Scientist: The target is arginine--tRNA ligase from a Nitrosopumilales archaeon: MKDDEVQLIAHQVAVGTLRYEMIKPDLDKIITFDLIKSLSLEGDTAPYIQYTYARAARILEKAGFSPNFDSSFDLLNNEFEAGLIKTIGLFDIQVKDTANNLSPKVIAKYCYNLAVSFNAFYEHVRVLDSGDEPLVNARLCLVSSFKSTLGKALNLLGIPSPERM

The starting binder is: MKKARKKAKKILKKIKKLKKKGKLAQALALGYIYAAYHILAFGEPPEDDIPKFEVPKEEMREFLKDEKNIDDDFDEMLN

In silico complex, binder last:
Amino acid sequence: MKDDEVQLIAHQVAVGTLRYEMIKPDLDKIITFDLIKSLSLEGDTAPYIQYTYARAARILEKAGFSPNFDSSFDLLNNEFEAGLIKTIGLFDIQVKDTANNLSPKVIAKYCYNLAVSFNAFYEHVRVLDSGDEPLVNARLCLVSSFKSTLGKALNLLGIPSPERM
Amino acid sequence: MKKARKKAKKILKKIKKLKKKGKLAQALALGYIYAAYHILAFGEPPEDDIPKFEVPKEEMREFLKDEKNIDDDFDEMLN
């Protein structure tokens, strides 16, 4: 990865981390920041969520084609697929439909839960190597829907969504 | 690794200067930018002690209102 690209991504991760750590529950007037812990790729952190977004982007890039969105999610009946579909579907309820009353904490919690759900799917489901073209296409539609939904939620927090990490 | 250590020492000096001037949010943001860069470039956090920061919430909120403030820290890391 080129140094110019690394510098850009570092800026995106730093902005995301600063904004995310300001949102988490903290009523104190003085906030203690632990730089190394808050930059971890594990746990409830902005880099974890941003990395998950970049992972989805990488899967779509590696596929080398745009999935056909006419495909039916009826092919996606694995428990991890169903869980991810459900969490994506909650976006309108938890984030979009009550926009005037949105709490940044609610949006941040949603981003974390969505990222966790995607990572569970990723660890248990082969997206590109299932050998069944309709199933590969349906799974790519799911990955694309995840990326779009997480991107929208992160944008509401002012957190950048890096395409690579 | 010698290049990364030299850069880390230079950035730590800048962070300390900003803290002495009372620019705690700016110092914190510079620390995050460098730490993130180091992790992305080398796969591990900086070895040097980048201290935990105590920053007034109001100062941090004001700093984050204007993206130019973070952009200025990013330019400091580059130079």

Colleague: All structures and binding changes here are a model's predictions, not measurements.

Scientist: Binder strand residue V55 pairs backbones with target I31 and touches target F33. Would V55P outcompete the starting sequence?

Colleague: Plausibly not; the predictions look evenly matched. Proline keeps the F33 contact but has no amide hydrogen to donate. Its backbone bond and that of binder F53 disappear, perhaps offset by new hydrogen bonds from binder E54 and K57.

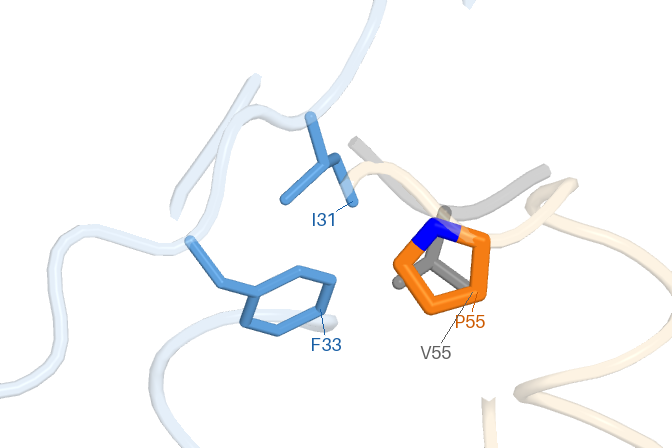
V55P beside target I31 and F33, with the old side chain gray, the new one orange and target residues blue. Throughout, dashed lines are the polar contacts of just the one model drawn; the discussion ignores those that don't recur across predictions.

Scientist: In binder helix 2, L28 rests against target L18, F33 and L35. Does L28T improve or worsen binding?

Colleague: It improves predicted binding, so this becomes the parent sequence. Threonine touches only target F33, which binder M60 now reaches too. A smaller side chain may let its neighbors settle closer.

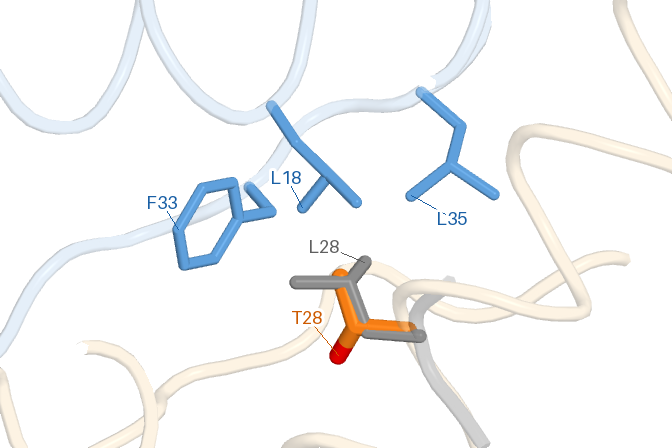
L28T with target L18, F33 and L35.

Scientist: In binder helix 3, K57 hydrogen-bonds to the target backbone at D26 and K29, and L64 touches target L18. Does K57R/L64E weaken binding?

Colleague: No, predicted binding looks unaffected. Arginine adds bonds to the backbone of target M22 and D28, and glutamate still touches L18. Those bonds may merely replace bonds to water, or the swaps may cancel. Neither is kept.

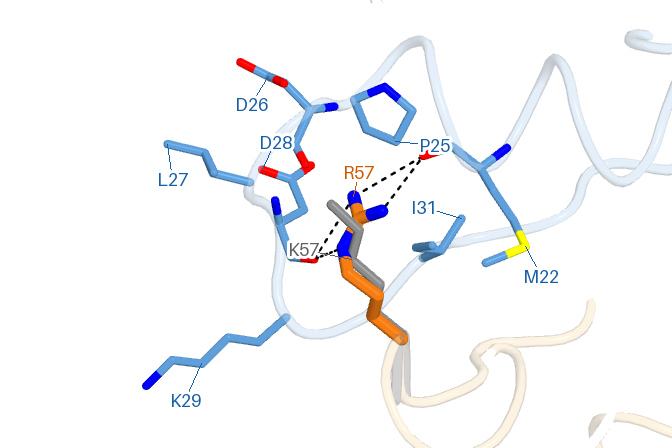
K57R with target M22, the P25 to K29 loop and I31.

Scientist: Binder I33, in helix 2, contacts target A14, while strand residue P56 grazes target K29 and I30. How does I33V/P56D fare against the parent sequence?

Colleague: About equally in the model, so the parent stays. Valine still reaches A14 and aspartate remains peripheral, which probably leaves the fit little changed.

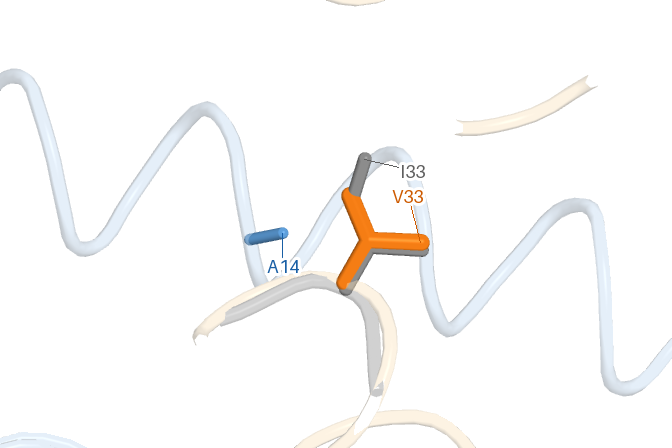
I33V beside target A14.

Scientist: In binder helix 2, A35 brushes target L39 and I39 sits against it. Is A35L/I39L worse at binding than the parent?

Colleague: No, it is predicted to be equivalent, and isn't kept. The leucine at binder position 35 reaches target L35, I36 and L39, while the other preserves the L39 contact. The contacts don't explain why this extra packing brings no gain.

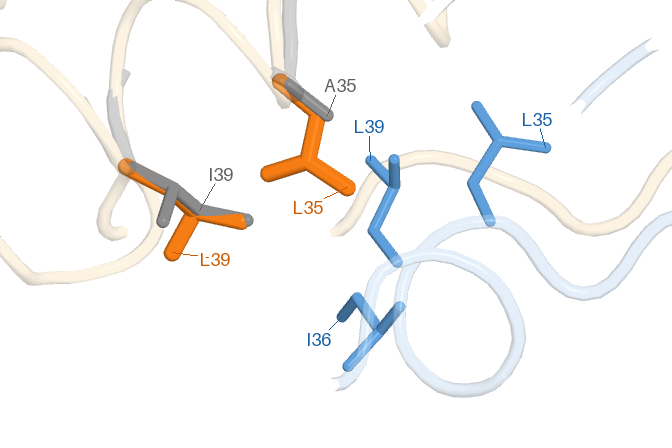
A35L/I39L with target L35, I36 and L39.

Scientist: Binder R61, in helix 3, only skims target M22. Would R61E outcompete the parent?

Colleague: Plausibly not; they are evenly matched in the model, so arginine stays. Glutamate lies more firmly against M22, but that neighbor is uncharged and may have little preference between the charges.

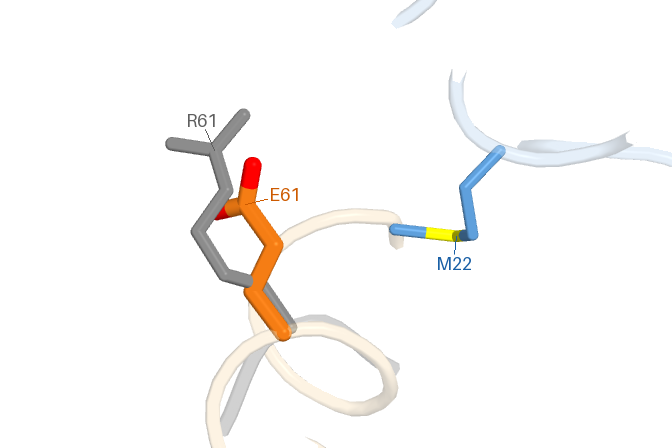
R61E beside target M22.

Scientist: Binder loop residue K52 forms a salt bridge with target D34, and M60 in helix 3 nestles among target L18, M22 and F33. Does K52Y/M60Y improve or worsen binding?

Colleague: It greatly worsens predicted binding and is dropped. Binder Y52 touches target T32 and D34 without the salt bridge, while Y60 keeps methionine's partners. The lost charge pair could be responsible, as could a rigid, polar-tipped ring in a hydrophobic site.

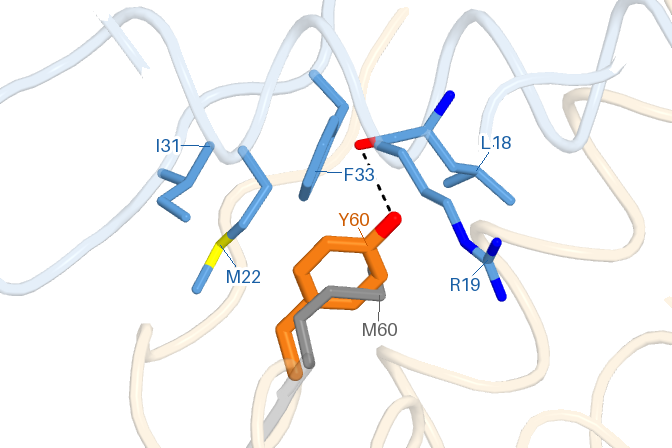
M60Y with target L18, R19, M22, I31 and F33.

Scientist: Binder L40, in helix 2, touches target I9 and A10, and loop residue P45 touches target I36. Does L40W/P45Y weaken binding?

Colleague: No, computed binding looks unaffected, and the parent stands. Tryptophan meets target M1, I9, V13 and M165, while tyrosine keeps I36 and bonds to the backbone of target L39. Binder I33 loses target A14, so gains and losses may balance.

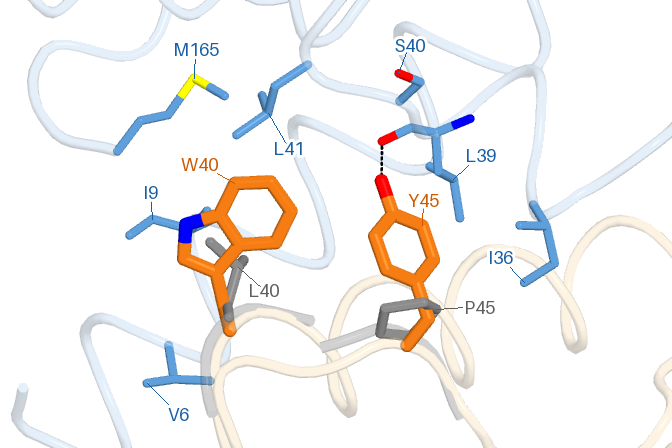
L40W/P45Y with target residues including I9, I36, L39 and M165.

Scientist: Binder A35 just reaches target L39, and E67 in helix 4 has only a glancing contact with target R19. How does A35V/E67P fare?

Colleague: It fares better in the prediction and becomes the parent sequence. Valine settles against target L35 and L39, while proline makes no lasting target contact. Valine may fill a small hydrophobic gap, or proline may steady the start of its helix; their effects aren't separated.

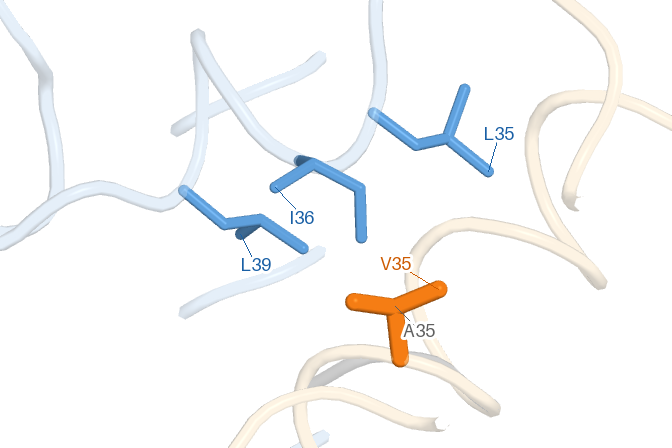
A35V with target L35, I36 and L39.

Scientist: Binder R61 still only skims target M22. Is R61E worse at binding than this new parent?

Colleague: No, it is modelled as equivalent and is left out. Glutamate hardly meets M22 here, again suggesting that this position contributes little.

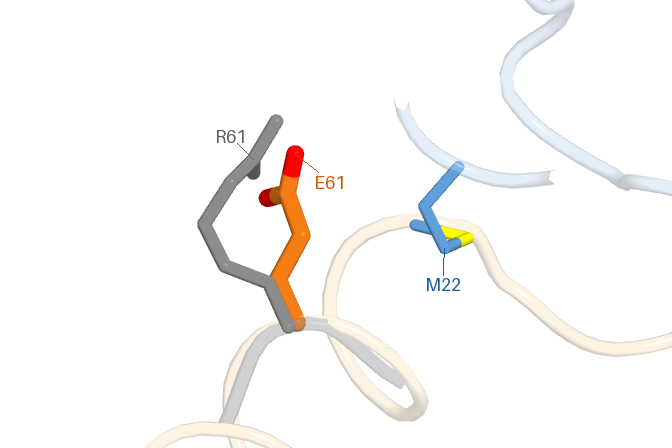
R61E next to target M22.

Scientist: Binder loop residue P46 has no stable target contact, while strand residue F53 pairs backbones with target F33 and touches target L35. Would P46K/F53M outcompete the parent?

Colleague: Plausibly not; they are predicted to tie, so neither swap is kept. Lysine grazes target I36, and methionine preserves both of phenylalanine's interactions. The aromatic ring seems dispensable when another hydrophobic side chain takes its place.

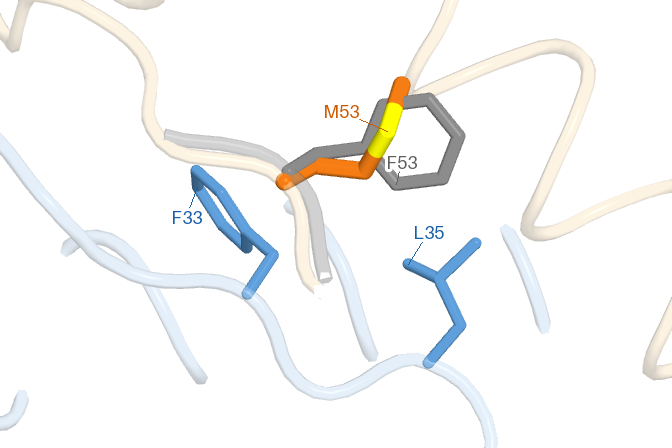
F53M with target F33 and L35.

Scientist: Binder L40 lies against the target helix at I9 and A10. Does L40I improve or worsen binding?

Colleague: Neither; the prediction looks neutral, and leucine stays. Isoleucine keeps both partners and adds target V6, while binder I33 and Y37 lose some contacts. Packing appears to be redistributed without net benefit.

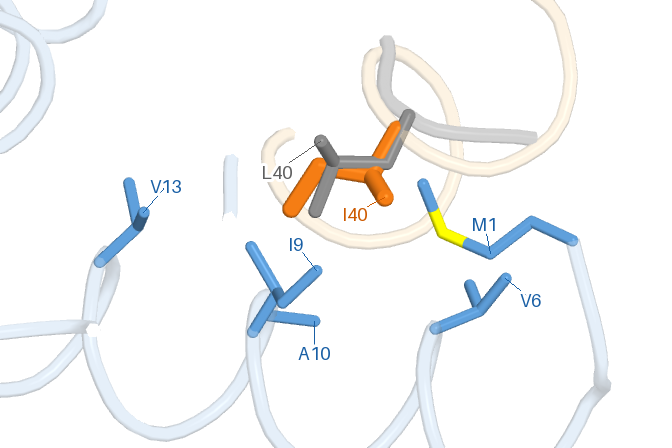
L40I with target M1, V6, I9, A10 and V13.

Scientist: Binder L64 touches target L18, and its backbone hydrogen-bonds to target R19. Does L64R weaken binding?

Colleague: Yes, it is predicted to, so the parent stands. Arginine gives up both interactions, touches target M22 and brings its positive charge close to R19. Repulsion is a likely cause, consistent with the earlier variant that tolerates glutamate here.

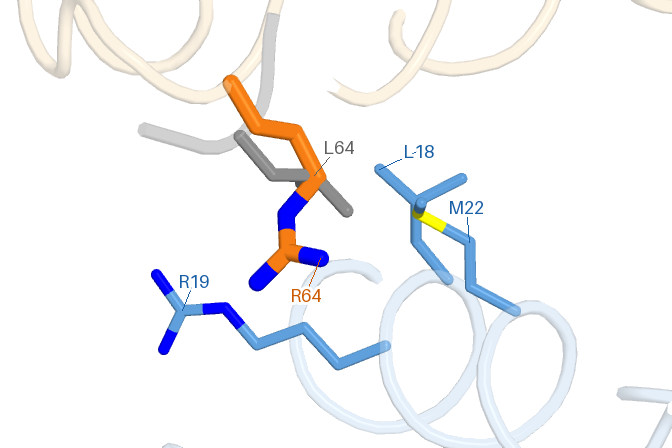
L64R with target L18, R19 and M22.

Scientist: Binder I33 contacts target A14, while D73 in helix 4 has no consistent target partner. How does I33L/D73L fare?

Colleague: It fares better in the model and becomes the parent sequence. Binder L33 spans target A10 and A14, L73 stays off the interface, and binder K7 gains a salt bridge to target D3. Leucine's shape may suit the flat alanine patch, though either swap could also help by favoring helix formation.

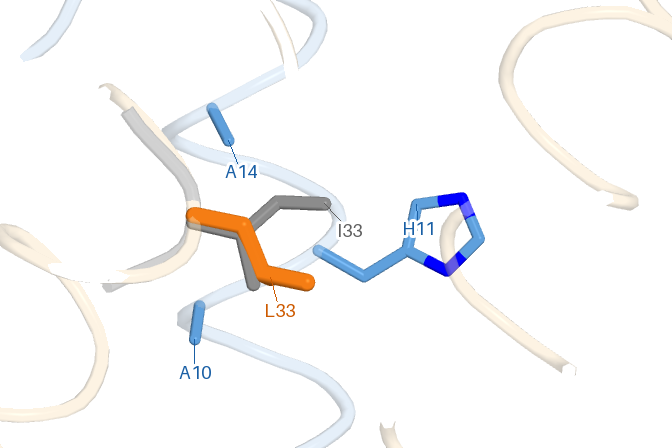
I33L with target A10, H11 and A14.

Scientist: Binder Y32, in helix 2, sits among target A14, T17, L18, F33, L35 and L39 and hydrogen-bonds to target S38. Its neighbor L33 covers target A10 and A14. Is Y32F/L33I worse than the parent?

Colleague: Yes, predicted binding is far worse, and both swaps are dropped. Phenylalanine keeps the packing but lacks the hydroxyl that bonds to S38, and isoleucine loses A10. Since earlier parents accommodate isoleucine, the missing hydroxyl is the likelier cause, although no variant isolates it.

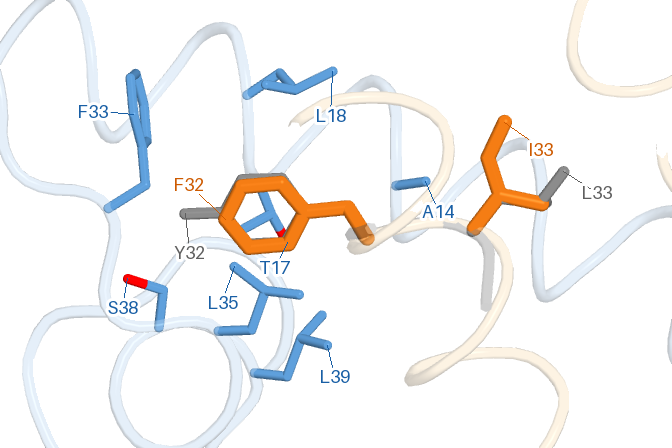
Y32F/L33I with target A14, T17, L18, F33, L35, S38 and L39.

Scientist: Binder K52 still pairs with target D34, and M60 meets target L18, M22 and F33. Would K52N/M60W outcompete the parent?

Colleague: No, it is expected to lose. Asparagine trades the salt bridge for a bond to the backbone of target F33, and tryptophan adds target I31. Binder Y32 loses its bond to target S38, and binder F53 loses its strand pairing. The bulky ring may push the interface out of alignment, but the missing charge could matter too.

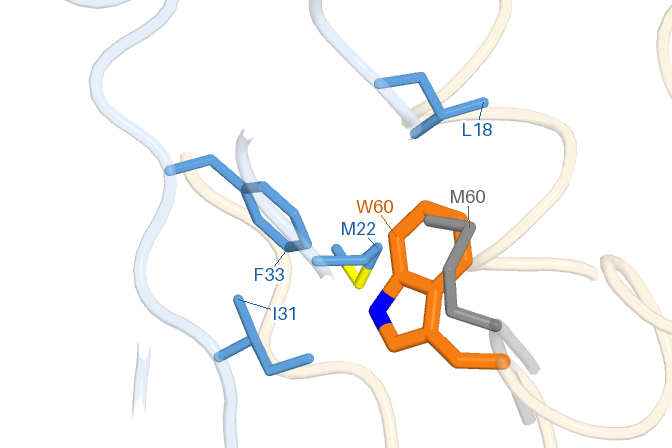
M60W with target L18, M22, I31 and F33.

Scientist: Which variant is best overall?

Colleague: The one carrying L28T/I33L/A35V/E67P/D73L. It is predicted to bind far better than the start, with a confidently modelled interface: MKKARKKAKKILKKIKKLKKKGKLAQATALGYLYVAYHILAFGEPPEDDIPKFEVPKEEMREFLKDPKNIDDLFDEMLN

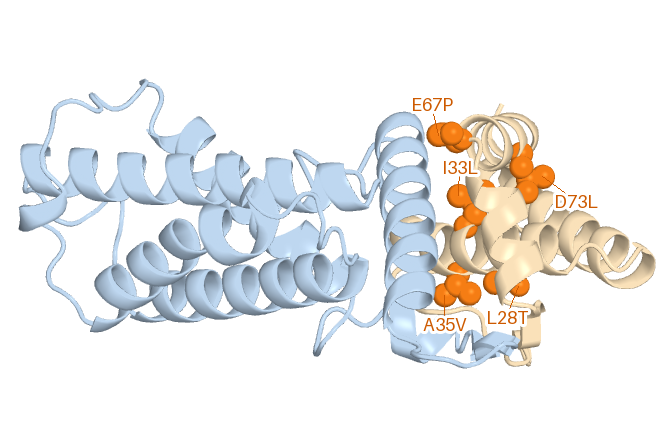
The final complex, with the target pale blue, the binder pale orange and side chains that differ from the start as orange spheres.

Scientist: What does this target want from a binder?

Colleague: The predictions favor a closely fitted helix 2, centered on binder Y32 with its ring enclosed and its hydroxyl bonded to target S38. Around it they favor small threonine at 28, the only gain traced to a single swap, and moderate hydrophobic side chains: leucine at 33 and valine at 35. Those two each arrive with a partner, L73 and P67 respectively, so the credit is shared.

Elsewhere, the favored binder keeps positive K52 beside target D34 and flexible, hydrophobic M60 against target L18, M22 and F33. Binder residues 53 and 55 pair with the target strand, though they tolerate the swaps tried, as do positions 40 and 61.

The predictions argue against a positive charge at binder position 64, near target R19. With less certainty about the cause, they also disfavor removing the Y32 hydroxyl, or combining an uncharged residue at 52 with a large aromatic at 60. Extra contacts alone often leave predicted binding unchanged.